Shaping a nanobody against ribosomal protein bL17

The surface this nanobody covered on large ribosomal subunit protein bL17 from Chloroflexus aurantiacus ran from a helical face, across neighbouring strands, to a short loop. It offered a mix of hydrophobic side chains, accessible backbone and charged groups, most of them positive. All the structures and binding changes described here were predicted by computation, not observed in an experiment.

Target sequence: MRHRHAGKLLGRSYEHRKALYRNLMIALIEHKKIKTTLAKARAVQPEVEALISIAREDTPHARRMALSKLASKEAMRKLFTFAPTTYGGRNGGYTRITKLGPRRGDGAEMALIELI

Starting nanobody: QVQLQESGGGLVQAGGSLRLSCTTSGFTSLIDAISWFRQAPGEEREFVGAISVGNGKTDYADSVKGRFTISRDNAKNTFYLQMNSLKTEDTAVYYCAAVLVYKTNVEEDFDYWGQGTQVTVSS

This is the structural model for those sequences.
Amino acid sequence: MRHRHAGKLLGRSYEHRKALYRNLMIALIEHKKIKTTLAKARAVQPEVEALISIAREDTPHARRMALSKLASKEAMRKLFTFAPTTYGGRNGGYTRITKLGPRRGDGAEMALIELI
Amino acid sequence: QVQLQESGGGLVQAGGSLRLSCTTSGFTSLIDAISWFRQAPGEEREFVGAISVGNGKTDYADSVKGRFTISRDNAKNTFYLQMNSLKTEDTAVYYCAAVLVYKTNVEEDFDYWGQGTQVTVSS
């Protein structure tokens, strides 16, 4: 009986997924648009939107919160070079997902996710 | 940052079998899928098959379906192309290619390519 598989195995898989989505957020902040699978784009989109909402005002508290989510000082600093000025007057709508169709090979549905 | 090296090519008689390997190194945790391609002299690269790293789903070109199988050894970061019932038409240089979980150059299909390994099928 593997009752702990829900906690321990999911915890390791959860930590790997957290690192994946953190890396996707960092890449999106650095490059403003990235190509990935539709599933990954949809999964990361709400986290990026929340992060940008935090960064609409450049305060020490907002920087600490963004750093906690990104675990990268460089990505956090990059975010604050544009987010307050670009998004300070907006509530939501910071990203766009465009479907690109299935990739050759495994047929995964691809998408472009971009900061708008 | 990611390196791919094919191996296992050689000369084989028609009807025979051969297993190719694609060994990955570097930032391999970022690999999302591995695809196999082949190129005969004077022809364009042709898709052979692919495997998704996350869920293990495979897909194959119609010309090899049922004869070729892609698999993975997670412990060794190696992907395999098992080729059975080989035909002279399968003679080509075989390449593995990788896509990363994301890419910033949205115009390219694949991020990294191996150097290729020759497969020659004699009648």

Numbering is sequential along each chain and follows no antibody scheme. In the starting model, the binder's CDR3 lay across the target's helices and strands, CDR1 reached target Lys40 and Arg103, and CDR2 and framework Phe47 met the target loop from Arg104 to Asp106. Each variant made one replacement in the parent, meaning the best design up to that point.

If Y102T were made, binding would probably be compromised, according to the model. Binder Tyr102 in CDR3 had rested against Leu24 and Ala27 on a target helix, and with threonine the nanobody could not be placed reliably. A short, branched side chain presumably could not cover the hydrophobic patch as the ring had. The starting design remained the parent.

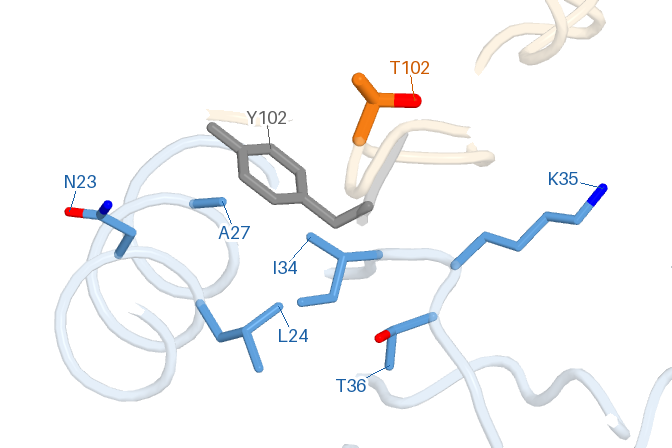
Y102T, with the old side chain in gray, the new one in orange, and target residues including Leu24, Ala27 and Ile34 in blue. Here and below, any dashes link polar atoms that lie close in one sampled model; the description keeps to bonds found in a majority of the models.

When Y102E was introduced into the parent, predicted binding weakened, and again no dependable complex emerged. Glutamate removed the ring and brought a charge to the position facing target Leu24 and Ala27, which could probably offer little to compensate a carboxylate for lost water. Tyrosine stayed.

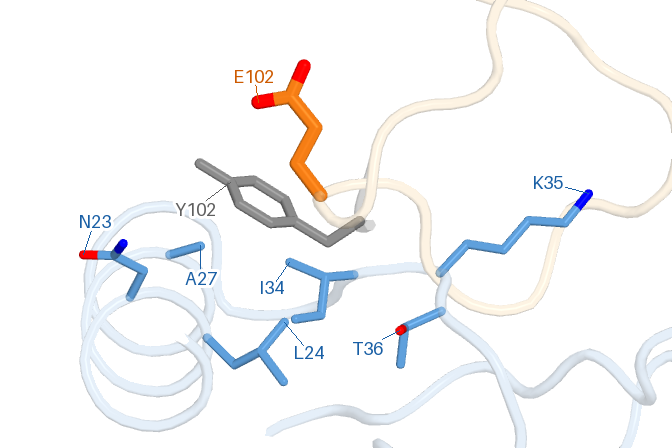
Y102E laid onto the parent's pose, near target Asn23, Leu24 and Ala27.

The predicted effect of K57L was weaker binding. Binder Lys57 in CDR2 had only grazed target Asp106, yet with leucine the binding arrangement became uncertain. So light a contact did not fully explain the loss, although the lysine may have helped through longer-range attraction to the aspartate. The replacement was dropped.

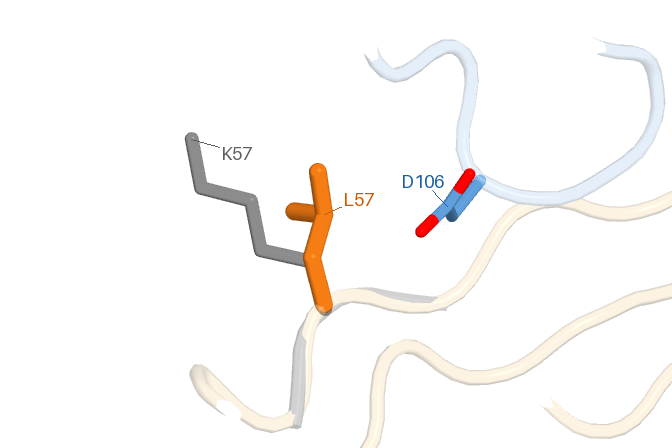
K57L laid onto the parent's pose, beside target Asp106.

With A33L, binding was expected to improve. Binder Ala33 in CDR1 had scarcely reached target Arg103, whereas leucine settled against both Arg103 and Asp106. The larger side chain probably filled space that the methyl group had left open. Charged residues have carbon stretches and backbone too, so they can make useful packing partners for a hydrophobic group. This variant became the parent.

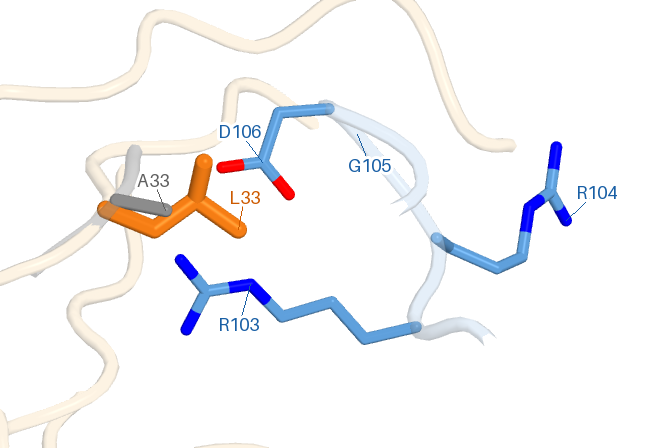
A33L with target Arg103, Arg104, Gly105 and Asp106.

When E107D went into the new parent, modelled binding was essentially unchanged. Neither glutamate nor aspartate at this CDR3 position kept a lasting contact with the target, so shortening the side chain while keeping its charge apparently disturbed little. It was not carried forward.

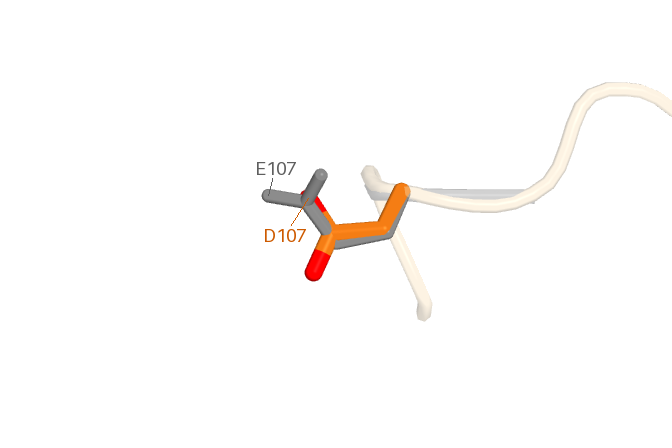
E107D, with no target residue close enough to be drawn.

The computed effect of D109E was that binding became neither stronger nor weaker. Binder Asp109 in CDR3 had formed a salt bridge with target Lys35, while the longer glutamate merely brushed target Arg104. Losing the bridge at no evident cost suggested that it contributed little, as is common for ion pairs open to water. The parent kept its aspartate.

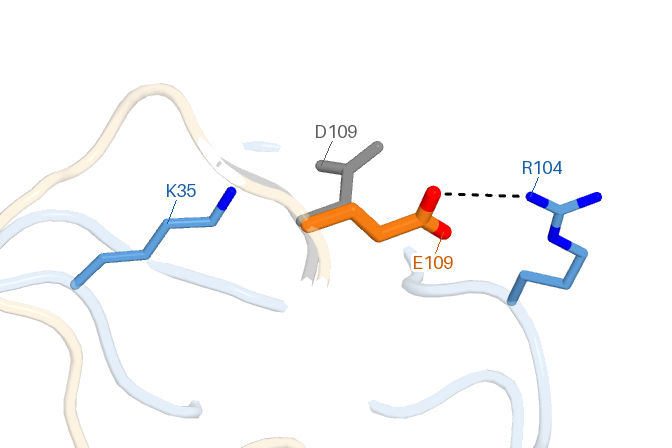
D109E with target Lys35 and Arg104.

If L30I were made, binding would be expected to stay about the same. Binder Leu30 in CDR1 had made glancing contact with target Asn23, and isoleucine held no persistent contact at all. The position seemed too peripheral for side-chain branching to matter, and the parent stood.

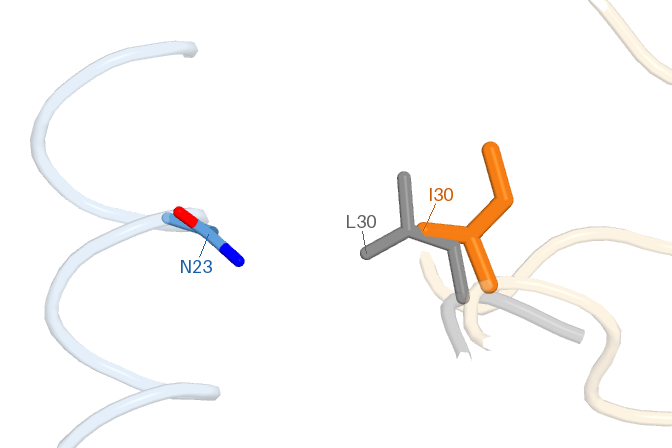
L30I near target Asn23.

Introducing T104Y left predicted binding much as it was. Both threonine and tyrosine at this CDR3 position leaned on target His31. The ring was accommodated but found no new partner, which may be why the extra bulk bought nothing. Threonine was retained.

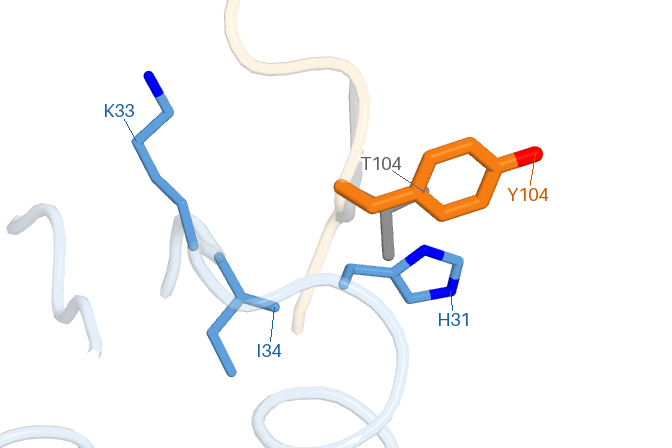
T104Y with target His31, Lys33 and Ile34.

The predicted effect of S52E was far weaker binding. Binder Ser52 in CDR2 had sat against target Asp106 and hydrogen-bonded to it, and the glutamate variant gave no trustworthy placement. A small hydroxyl suits a nearby carboxylate because it can donate a hydrogen bond. Glutamate ordinarily cannot, and it probably added both crowding and charge repulsion. Serine stayed.

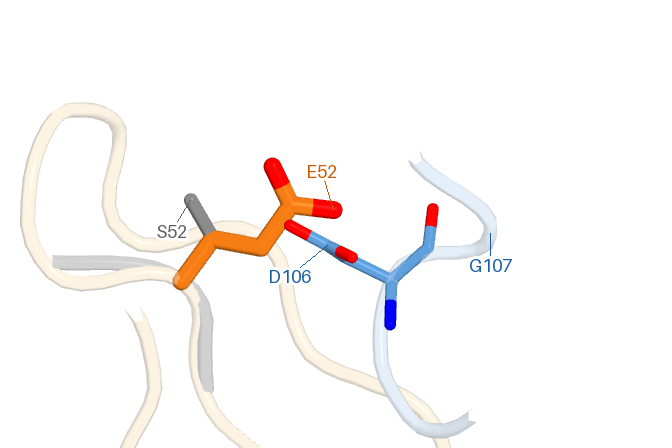
S52E laid onto the parent's pose, beside target Asp106 and Gly107.

With L30Q, binding was expected to be largely untouched. The faint contact between binder Leu30 and target Asn23 disappeared. Elsewhere, binder Tyr102 picked up target Ile34, and binder Val106 gained a backbone hydrogen bond to target Lys35, without a net benefit. A polar side chain had now done as well as the hydrophobic ones, supporting a minor role for position 30. The parent was unchanged.

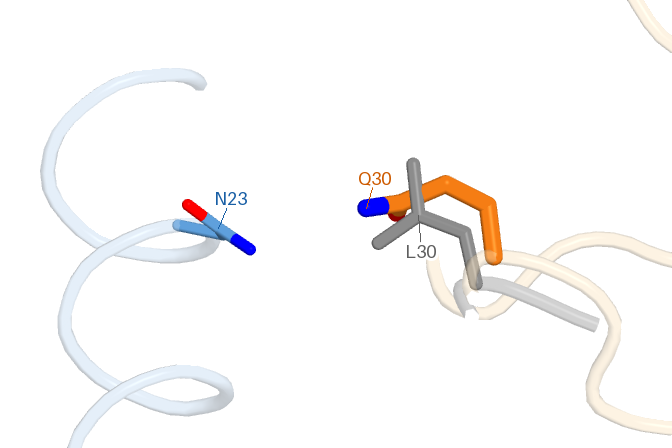
L30Q near target Asn23.

When T104A was introduced, computed binding held about level. Alanine still lay against target His31, and the same additions appeared, between binder Tyr102 and target Ile34 and between binder Val106 and target Lys35. The threonine hydroxyl therefore looked dispensable, but removing it offered no advantage and the variant was set aside.

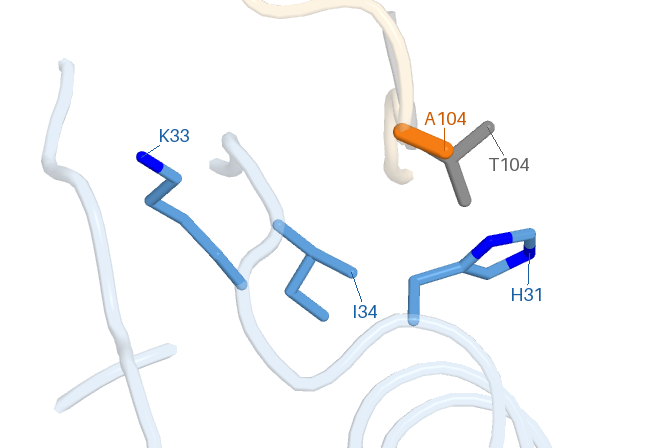
T104A with target His31, Lys33 and Ile34.

The expected effect of T104V was neither stronger nor weaker binding. Valine, close to threonine in shape but nonpolar, preserved the contact with target His31 and showed the same gains elsewhere as alanine. His31 apparently accepted small, branched or aromatic neighbours without much preference. Thr104 remained in the parent.

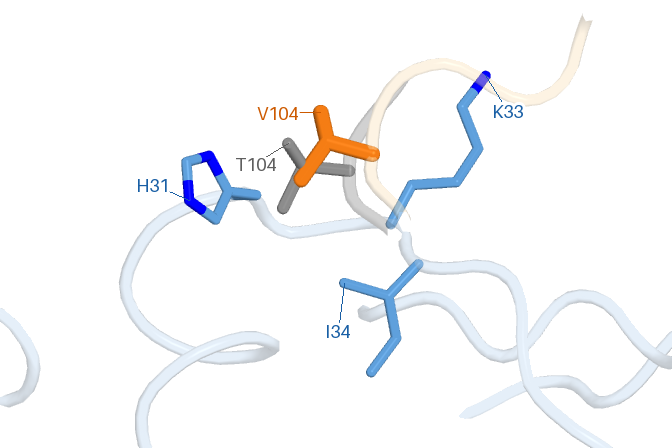
T104V with target His31, Lys33 and Ile34.

If D32E were made, the model indicated, binding would probably suffer. Binder Asp32 in CDR1 had formed salt bridges with target Lys40 and Arg103, and with glutamate the complex could not be modelled with confidence. Since the charge was the same, the extra methylene probably spoiled the fit between those basic residues. Aspartate was kept.

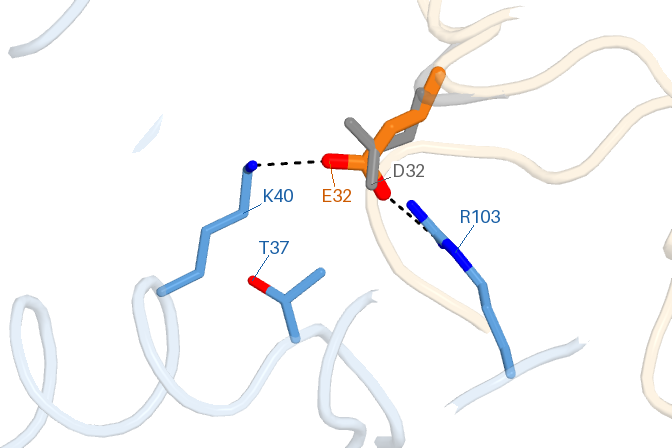
D32E with target Thr37, Lys40 and Arg103.

When K103S was introduced, predicted binding improved greatly. Binder Lys103 in CDR3 had made a backbone-to-backbone hydrogen bond with target Lys35 and lain against it, bringing like charges close together. Serine preserved the hydrogen bond and the packing without the charge, and binder Glu108 gained a backbone hydrogen bond to the same lysine. Relief of repulsion was the likeliest reason for the gain: the main chain seemed well placed, but had been carrying an unsuitable side chain. The parent became A33L+K103S.

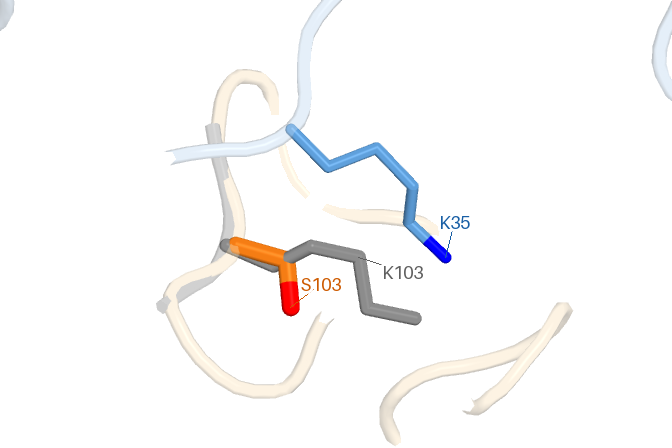
K103S beside target Lys35.

The modelled effect of V99E was weaker binding. Binder Val99 in CDR3 had only skimmed target Arg103, and glutamate formed a salt bridge with it, so the contacts alone did not explain the result. Perhaps stripping water from the carboxylate cost more than the bridge returned, or valine helped support the loop. The replacement was discarded.

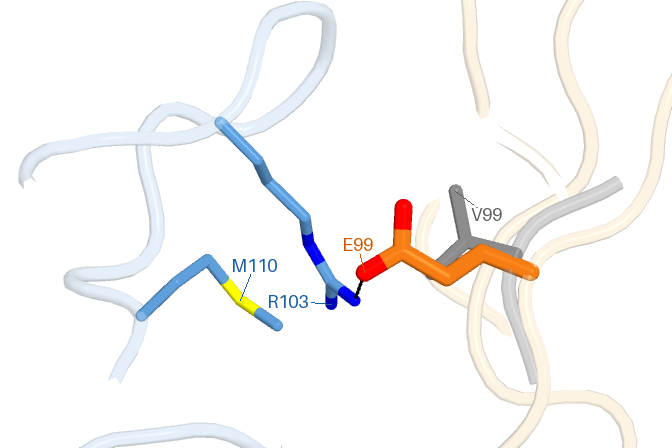
V99E with target Arg103 and Met110.

With V101K, binding was expected to strengthen. In this parent, binder Val101 in CDR3 touched target Leu20 and made a backbone hydrogen bond to target Thr36. Lysine kept both and also lay against target Lys40. Binder Tyr102 gained packing with target Leu20, and binder Val106 took over from Ser103 in packing against target Lys35. A lysine beside another lysine looks unpromising, but its long carbon chain may have supplied contact while the charged tip stayed in water. The parent became A33L+K103S+V101K.

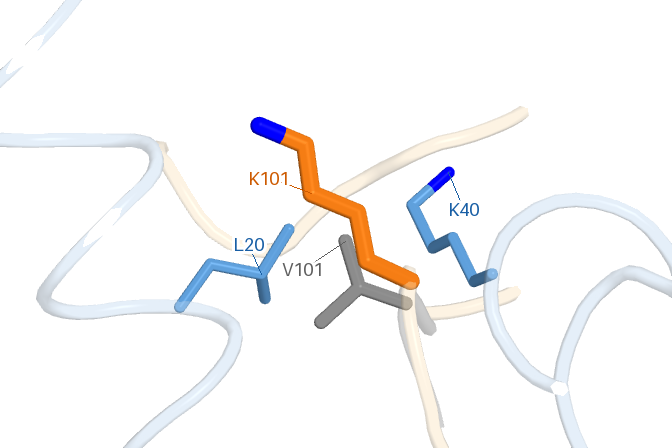
V101K with target Leu20 and Lys40.

When D32E was introduced again, now into this parent, predicted binding weakened. Here binder Asp32 bridged only to target Arg103, while glutamate bridged to Lys40 as well and packed against Arg103. However, binder Leu33 lost its packing with target Arg103, binder Ser52 its hydrogen bond to target Asp106, and binder Lys101 its packing with target Lys40. The longer acid appeared to make its own contacts at its neighbours' expense, consistent with a poor fit in both backgrounds. Aspartate stayed.

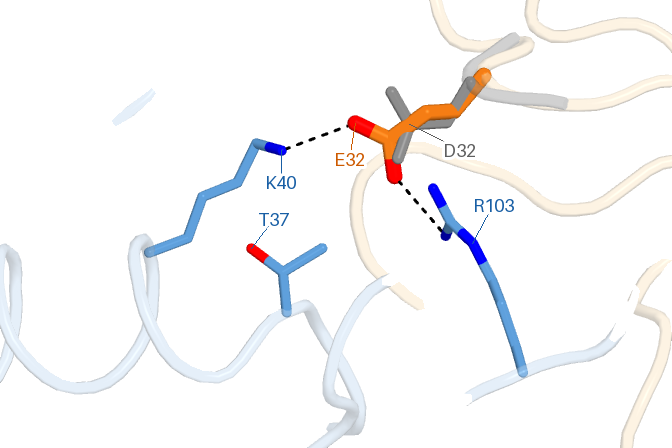
D32E in the later parent, with target Thr37, Lys40 and Arg103.

The computed effect of Y102Q was far weaker binding. By now binder Tyr102 covered target Leu20, Asn23, Leu24 and Ala27, and glutamine left the model without a convincing arrangement. Neutral glutamine and threonine had both lost ground, as had glutamate, so the shared problem was probably the missing ring and its broad contact with the helix. Tyrosine was retained.

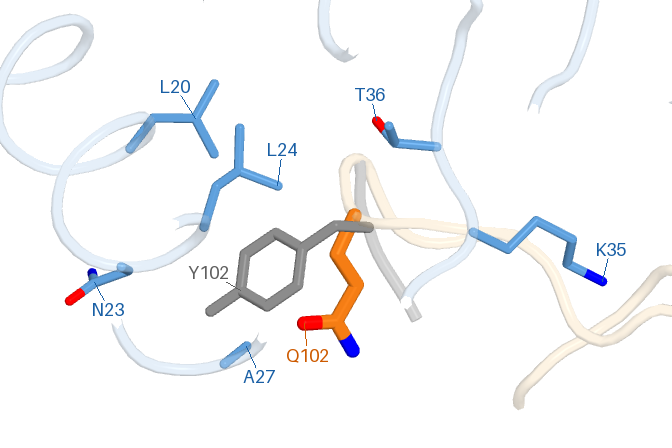
Y102Q laid onto the parent's pose, near target Leu20, Asn23, Leu24 and Ala27.

If D109Y were made, binding would be expected to remain about the same. Binder Asp109 had only marginal contact with target Lys35 in this parent, whereas tyrosine made a backbone hydrogen bond to it and rested on target Arg103. Binder Tyr60 gained a backbone hydrogen bond to target Arg104, and binder Asp111 a salt bridge with target Lys35, while binder Val106 lost its packing against that lysine. The contacts gave no clear reason why these gains brought no advantage. The variant was not adopted.

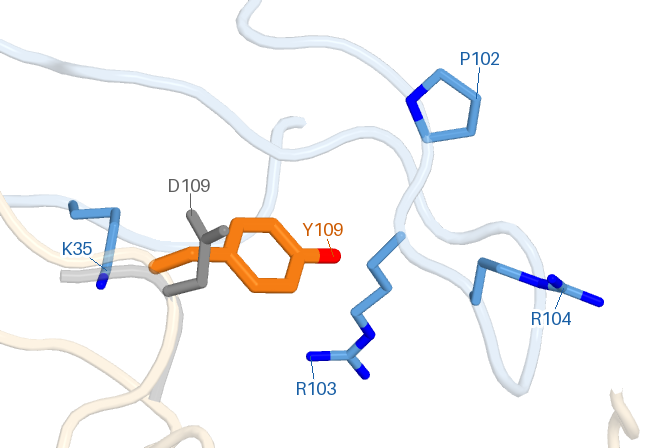
D109Y with target Lys35, Pro102, Arg103 and Arg104.

The best design overall was A33L+K103S+V101K. It had a confidently modelled interface and was predicted to bind far better than the starting nanobody.

Final sequence: QVQLQESGGGLVQAGGSLRLSCTTSGFTSLIDLISWFRQAPGEEREFVGAISVGNGKTDYADSVKGRFTISRDNAKNTFYLQMNSLKTEDTAVYYCAAVLKYSTNVEEDFDYWGQGTQVTVSS

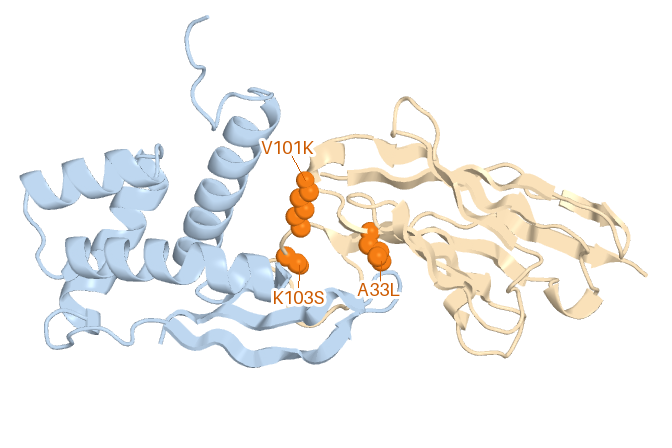
The whole final complex, with the target in pale blue, the binder in pale orange and the side chains of A33L+K103S+V101K as orange spheres.

Along the target's helices and strands, the predictions favored a CDR3 that combined broad packing with backbone hydrogen bonds. That meant tyrosine at binder position 102 over target Leu20, Asn23, Leu24 and Ala27, a long lysine at 101 against target Leu20 and Lys40, and a small, uncharged residue at 103 pairing with the backbone of target Lys35. Binder Val106, which was never varied, added contact with target Lys33, Ile34, Lys35 and Leu112. Around target Arg103 and Asp106, the predictions favored a short acid at binder position 32, leucine's hydrophobic bulk at 33, a small hydrogen-bond donor at 52, and lysine over leucine at 57.

They argued against trading the ring at binder position 102 for a smaller polar side chain, leaving lysine at 103, or placing glutamate at 32, 52 or 99, even where it could form a salt bridge. Binder positions 30, 104, 107 and 109 tolerated the replacements tried, but none of those improved predicted binding.